# Side-chain changes in a minibinder against an Enterococcus DUF4828 protein

A tyrosine stands out from a strand of the DUF4828 domain-containing protein of Enterococcus, offering its ring for packing and its hydroxyl for hydrogen bonding. The site around it includes a second tyrosine, several acidic residues and a small hydrophobic patch.

Target sequence: MKKRISYLIGMSLLTLLGGVAVQKRQQKKQEKASDVTIYVRTWYFQDQLQQKHQLTVLPEYTLVLDQQPIQATLIELNAQKFVVRDQYGYHLVLTNQSPMTFYDEAEDISYVLSKKEQ

The starting design is a 94-residue minibinder that meets this site with its first two helices.

Starting sequence: SERARHQRDVAAIRGLLVDIISDPEIEDRALRELLALLQRAAAYKKKHEPSEQVDRLERLVAQLNDAGMRGDDAAIVATAKEIQVEFNELFAGD

The predicted pose of the binder on its target:
Amino acid sequence: MKKRISYLIGMSLLTLLGGVAVQKRQQKKQEKASDVTIYVRTWYFQDQLQQKHQLTVLPEYTLVLDQQPIQATLIELNAQKFVVRDQYGYHLVLTNQSPMTFYDEAEDISYVLSKKEQ
Amino acid sequence: SERARHQRDVAAIRGLLVDIISDPEIEDRALRELLALLQRAAAYKKKHEPSEQVDRLERLVAQLNDAGMRGDDAAIVATAKEIQVEFNELFAGD
């Protein structure tokens, strides 16, 4: 699937730059750099009082914290971070690292996200 | 800067207070955000312009925290209204 799409989309601006080997390397790098589906799942974290929380990123890149949607605007979405701004102007940031982290600018706190409930 | 962050915090606190007072379904995140911002704004004011009114605001913020920990929505709204009055007076120029 990925190989067929990568090699058959030859009319893109990127394919104007070179041969198949260069195109494969550039496209592989772009695919890794542009993989934003990594954020889309339910994440688990504990707050400063060690209470358990769920943060769900929906396929449309909206946040649901403990089953309550967060009213926010998408600011940035790439392979390195996912940033929204809430209705009060504060950023909420998921940073793609090991482990994934969730920064709440209003609280000025970063939480460690887990794929599994603890 | 500290001053720029303070000005943003003050504007957000005003909005959060209105929303919490007027919304019968108080979101946990909205309350946590309000508490964090109030503590930071009060600390800024205490550092730059200490007063009995700042001390009174700090006591109201502690009261709001206690109401939030109990899940007492009526106490949350009542305390937020008291905070709104004190906050608007104390931070009128901020």

All structures and outcomes here are computed predictions, and none has been measured in the laboratory. Each mutant is made from the template, meaning the best design so far, and is compared with it. Every change is in the binder.

1. R32M replaces an arginine on helix 2 that forms salt bridges with the target's Asp47 and Glu107 and a hydrogen bond with its Tyr111. The mutant underperforms badly in silico. It has no reliable predicted placement on the target, probably because methionine keeps much of arginine's length but lacks its charge and hydrogen-bond donors.

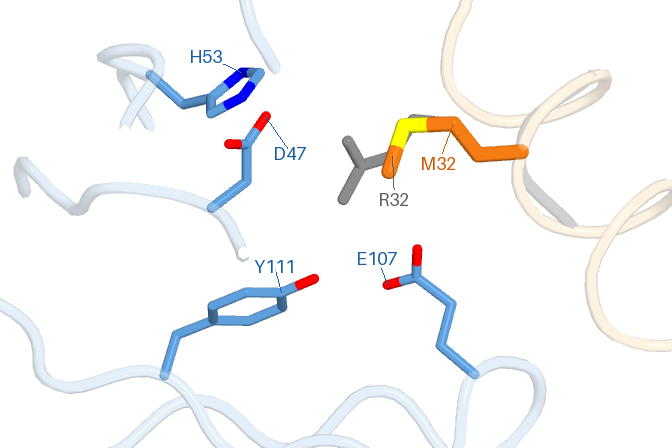
R32M laid onto the template's pose, with the old side chain in gray, the new one in orange and target residues Asp47, His53, Glu107 and Tyr111 in blue. Only one of the repeated predictions is pictured each time, with dashes for its possible hydrogen bonds; a bond that most other predictions lack is treated as absent in the text.

2. On helix 1, R8G removes a side chain that rests against the target's Tyr90 and pairs with its Glu105. This is expected to hurt greatly, and the modelled complex becomes uncertain. Glycine leaves nothing to cover the tyrosine ring, and its flexibility may also destabilize the helix.

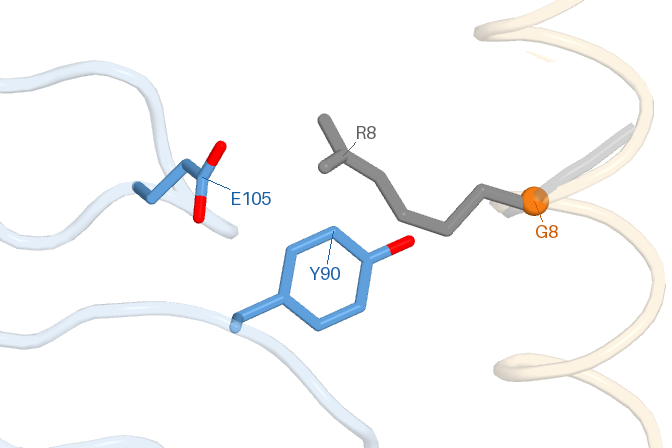
R8G overlaid on the template's pose, beside target Tyr90 and Glu105.

3. R8K puts lysine in place of the same arginine, the partner of target Tyr90 and Glu105. The mutant outperforms by a wide margin in silico and becomes the template. Lys8 lies against the target's Gly89 and Tyr90 and hydrogen-bonds to the Gly89 backbone. The Glu105 salt bridge disappears, as do the contacts of binder Arg29 with target Leu65 and binder Arg32 with target Asp47. A close fit at Gly89 seems to be worth more than these losses.

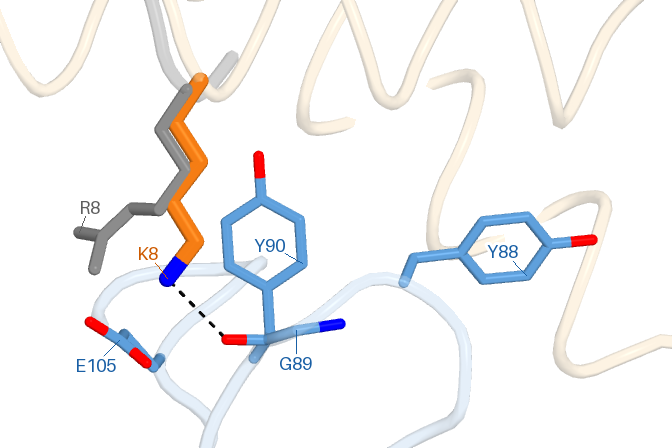
R8K with target Tyr88, Gly89, Tyr90 and Glu105.

4. E33D shortens a glutamate on helix 2 that touches the target's Ala106 and sits near the like charge of its Asp86. The change is expected to hurt. Asp33 is close to three target acids, Asp86, Asp104 and Glu107, so added repulsion is the likely cause. The binder also loses the salt bridge from Arg29 to target Asp104 and the packing of Asp28 against target Gln68.

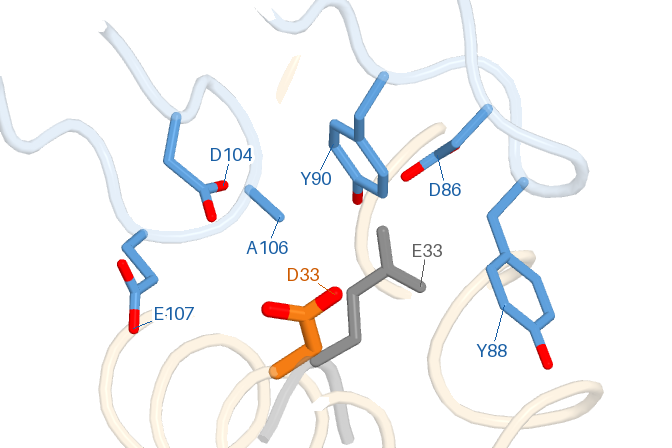
E33D among target Asp86, Asp104, Ala106 and Glu107.

5. R29S places a small polar residue on helix 2, where arginine contacts the target's Ile70 and forms salt bridges with its Asp86 and Asp104. In silico, the mutant underperforms severely. No dependable docking emerges, plausibly because serine can neither reach the two aspartates nor offset their charge.

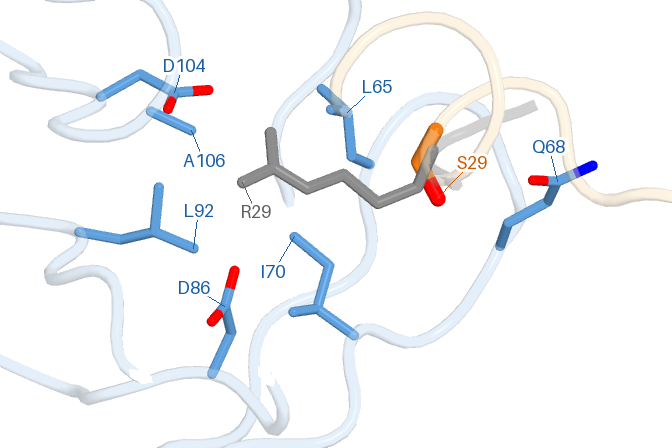
R29S superimposed on the template's pose, near target Ile70, Asp86 and Asp104.

6. Further along helix 2, R40A trims an arginine that donates a hydrogen bond to the backbone of target Ala106. This is expected to hurt a great deal. The binder's position is left in doubt, which suggests that the long reach to that backbone helps anchor the helix.

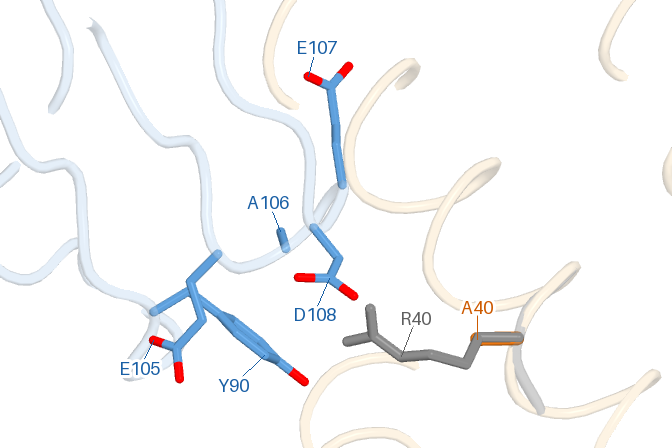
R40A laid onto the template's pose, with target Tyr90, Glu105, Ala106, Glu107 and Asp108.

7. L37F exchanges a helix 2 leucine, nestled against target Tyr90 and Ala106, for phenylalanine. The mutant heavily underperforms in silico and yields no trustworthy arrangement of the complex. Both residues are hydrophobic, so the trouble is probably shape: a rigid ring may not fit where leucine does.

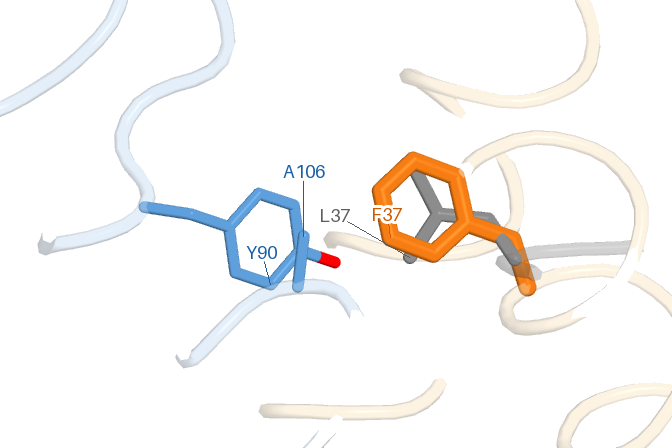
L37F next to target Tyr90 and Ala106.

8. In the loop between helices 1 and 2, E27N replaces a glutamate that only grazes the target's Gln68. The change is expected to help and joins Lys8 in the template. Asn27 brushes target Gln68 and Pro69, while binder Arg29 regains its contact with target Leu65. The loop's faint contacts explain little, but shedding a negative charge may suit this acidic site.

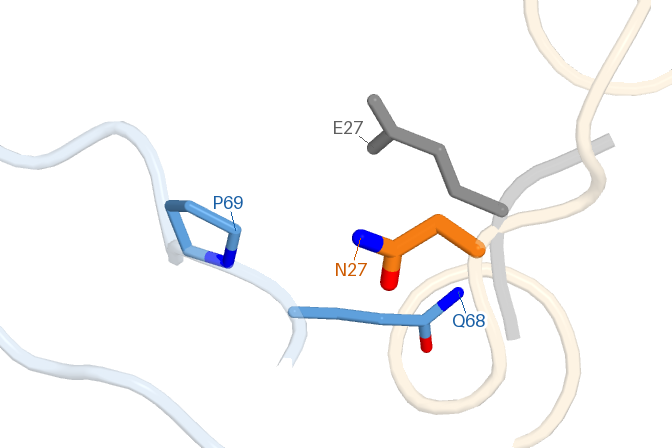
E27N beside target Gln68 and Pro69.

9. L16M swaps the helix 1 leucine that leans on target Tyr88 for a longer, more flexible methionine. The result underperforms sharply in silico. Met16 still meets Tyr88, but the binder shifts: its Arg29 loses target Leu92 and Asp104, its Arg32 loses target Tyr111, and its Glu33 approaches Asp104. Leucine's branched shape may set the alignment on which helix 2 depends.

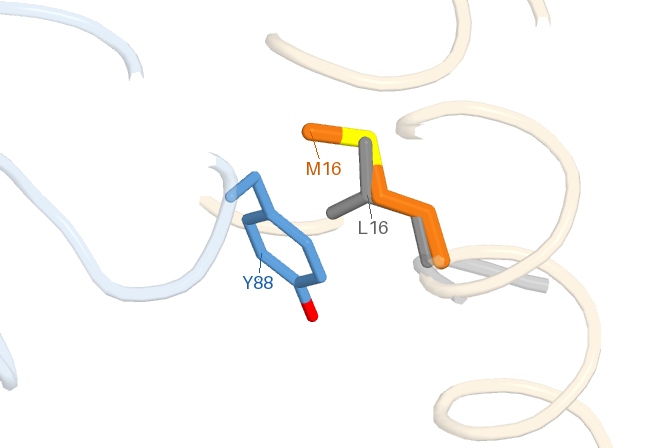
L16M against target Tyr88.

10. G15Q adds a side chain to helix 1 where glycine makes only glancing contact with target Tyr88. The predicted effect is about neutral, so the template keeps glycine. Gln15 settles against Tyr88 while binder Arg29 leaves target Leu65, and the gain and loss may cancel.

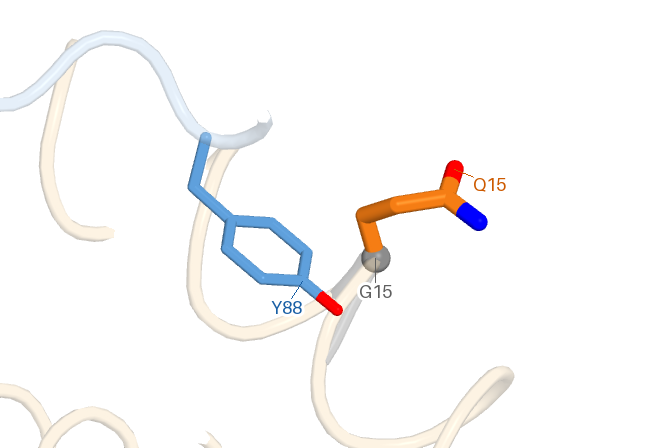
G15Q and target Tyr88, with the template laid onto the mutant's pose.

11. R29F substitutes an aromatic ring for the arginine that now lies across target Leu65, Ile70 and Leu92 and pairs with Asp86 and Asp104. This is expected to hurt severely. Phe29 keeps the hydrophobic contacts but forms no salt bridges, and binder Glu33 ends up near target Asp104. Packing alone apparently cannot replace a positive charge among these acids.

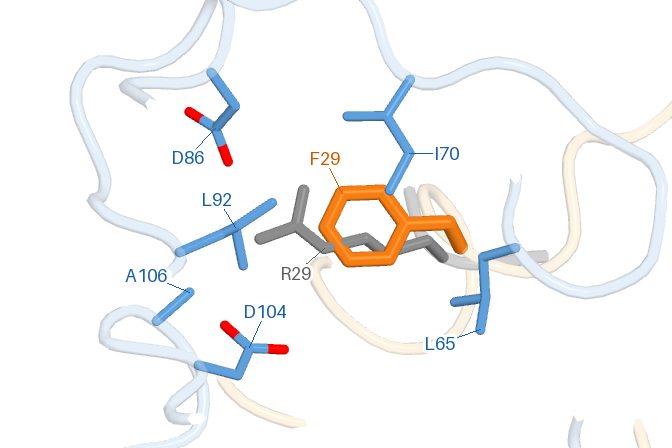
R29F with target Leu65, Ile70, Asp86, Leu92 and Asp104.

12. K47E reverses the charge of a helix 2 lysine that has no consistent contact with the target. The mutant underperforms in silico. Glu47 has no steady partner either, so contacts do not explain the result. Longer-range repulsion from the acidic site is one possibility.

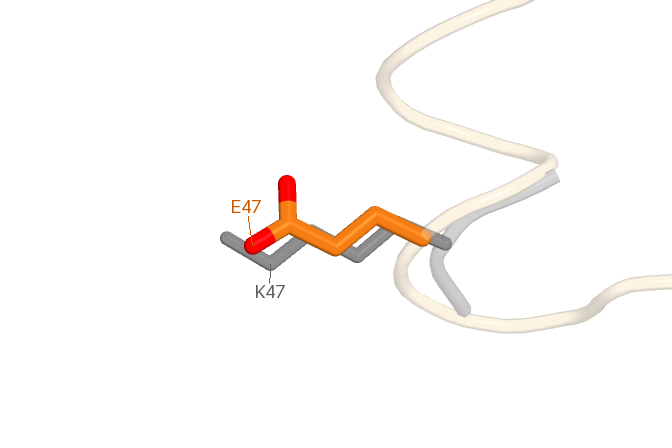
K47E, with no target residue near enough to be drawn.

13. E33A removes the carboxylate from the glutamate that touches target Ala106 and lies close to target Asp86. This mutant outperforms in silico, and the template now carries Lys8, Asn27 and Ala33. Alanine only skims Ala106, and binder Arg29 loses target Ile70. Relief from repulsion probably outweighs the lost packing, in keeping with the poor showing of aspartate here.

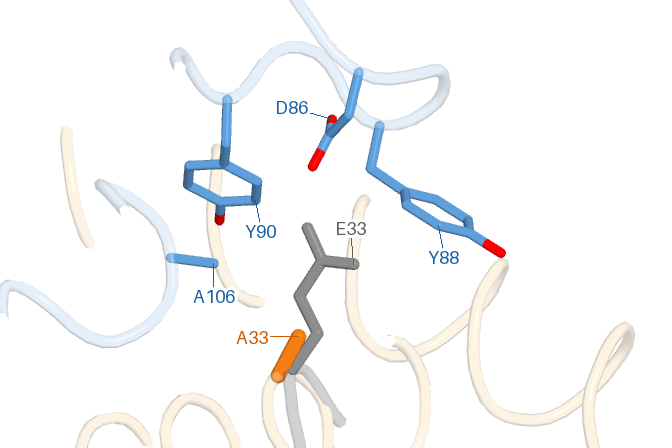
E33A near target Asp86, Tyr88, Tyr90 and Ala106.

14. L37F comes up again, now one helical turn from Ala33, with the leucine still contacting target Tyr90 and Ala106. The change is expected to hurt greatly here too, and no clear binding mode is predicted. A smaller neighbour does not seem to make room for the ring.

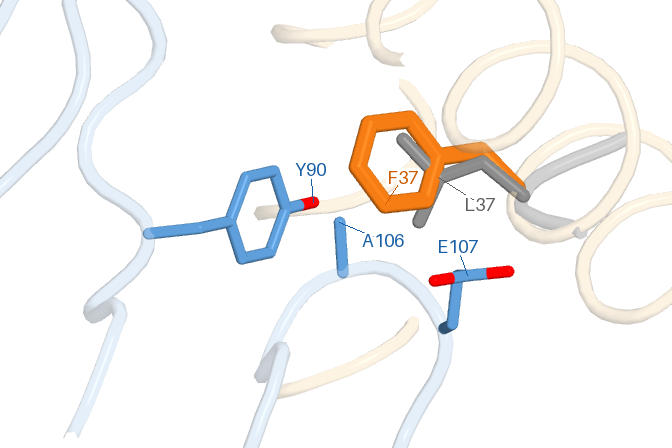
L37F overlaid on the template's pose, with target Tyr90, Ala106 and Glu107.

15. A12T enlarges a helix 1 alanine whose methyl group sits against target Tyr90. In silico, the mutant underperforms by a large margin. Thr12 touches both target Tyr88 and Tyr90, but hydrogen bonds vanish between binder Asp19 and target Gln87, and between the backbone of binder Ile26 and target Gln68. The branched side chain may wedge the surfaces apart, and it is also less suited to a helix.

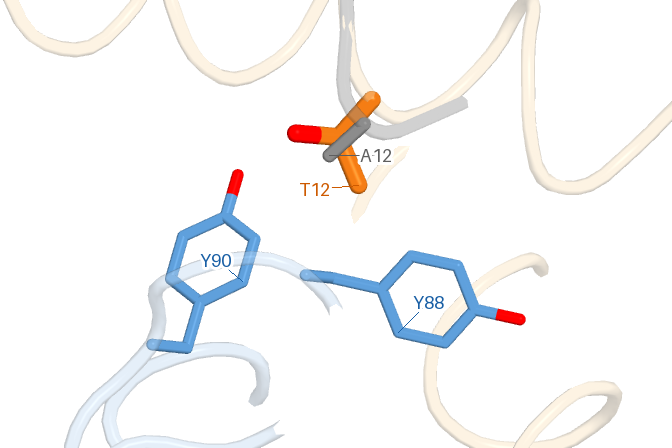
A12T beside target Tyr88 and Tyr90.

16. R29N puts a short, neutral amide in place of the arginine that contacts target Leu65 and Leu92 and bridges to Asp86 and Asp104. The change is expected to hurt. Asn29 touches Leu65 and hydrogen-bonds to its backbone, while target Gln68 trades a hydrogen bond with the backbone of binder Ile26 for one with binder Asn27. As with serine and phenylalanine, the missing charge is the likely cost. The penalty may be milder here because of the new bonds, or because the binder's Glu33 is gone.

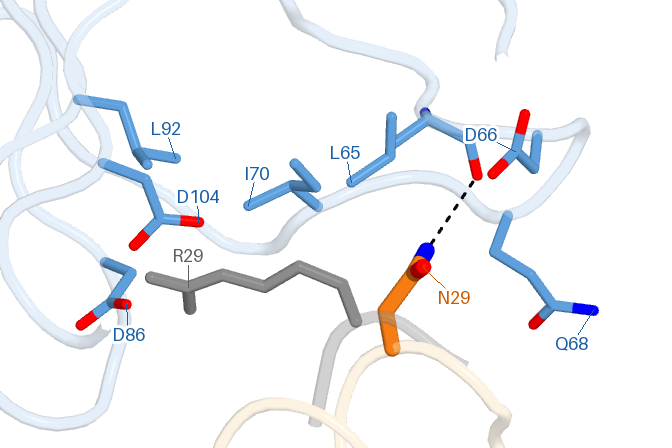
R29N among target Leu65, Gln68, Asp86, Leu92 and Asp104.

17. K8Y replaces the lysine that lies against target Gly89 and Tyr90 and hydrogen-bonds to the Gly89 backbone. The mutant performs about level with the template in silico, and lysine stays. Tyr8 reproduces those contacts, which suggests that packing and a backbone hydrogen bond matter more than charge at this position.

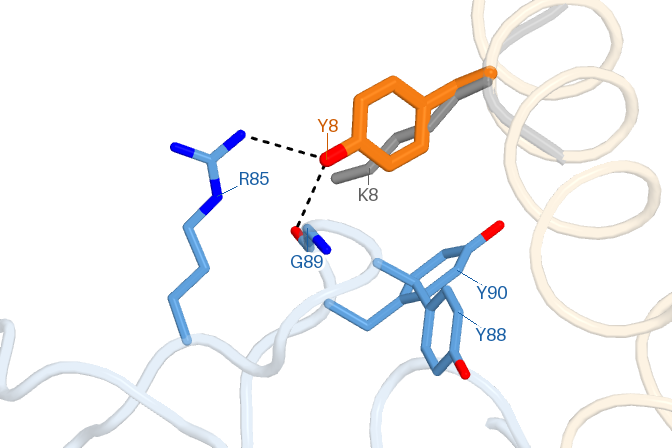
K8Y with target Arg85, Tyr88, Gly89 and Tyr90, the template laid onto the mutant's pose.

The best design overall combines R8K, E27N and E33A. It far outperforms the starting design in silico, and its interface is predicted with confidence.

Final sequence: SERARHQKDVAAIRGLLVDIISDPEINDRALRALLALLQRAAAYKKKHEPSEQVDRLERLVAQLNDAGMRGDDAAIVATAKEIQVEFNELFAGD

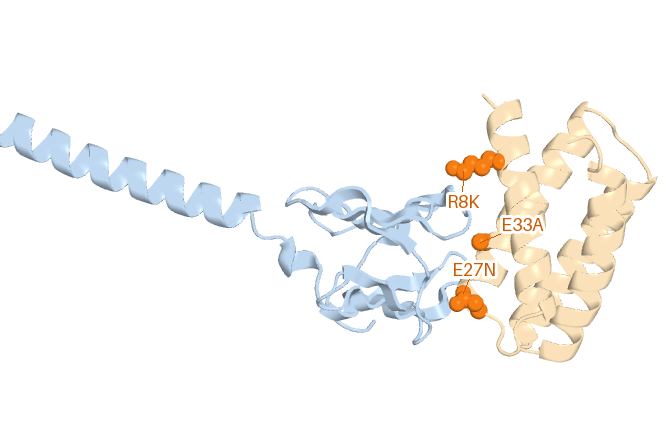
The whole final complex, with the target in pale blue, the binder in pale orange and the side chains changed by R8K, E27N and E33A as orange spheres.

Around the target's Tyr88, Gly89 and Tyr90, the predictions favor a precise fit. Binder position 8 does best with a side chain that packs there and hydrogen-bonds to the Gly89 backbone, as lysine and tyrosine do. A small alanine suits position 12, and leucine suits positions 16 and 37. Binder Asp9 and Asp19 add modelled hydrogen bonds to the two tyrosines, though no mutant tests them.

Facing the target's acids, the predictions favor arginine: binder Arg29 for target Asp86 and Asp104, Arg32 for Glu107, and Arg40 for the nearby Ala106 backbone. Neutral residues are preferred to glutamate at binder positions 27 and 33. The things to avoid are removing those arginines, placing an acid at 33 or 47, stripping position 8 to glycine, and putting longer or bulkier side chains at 12, 16 or 37.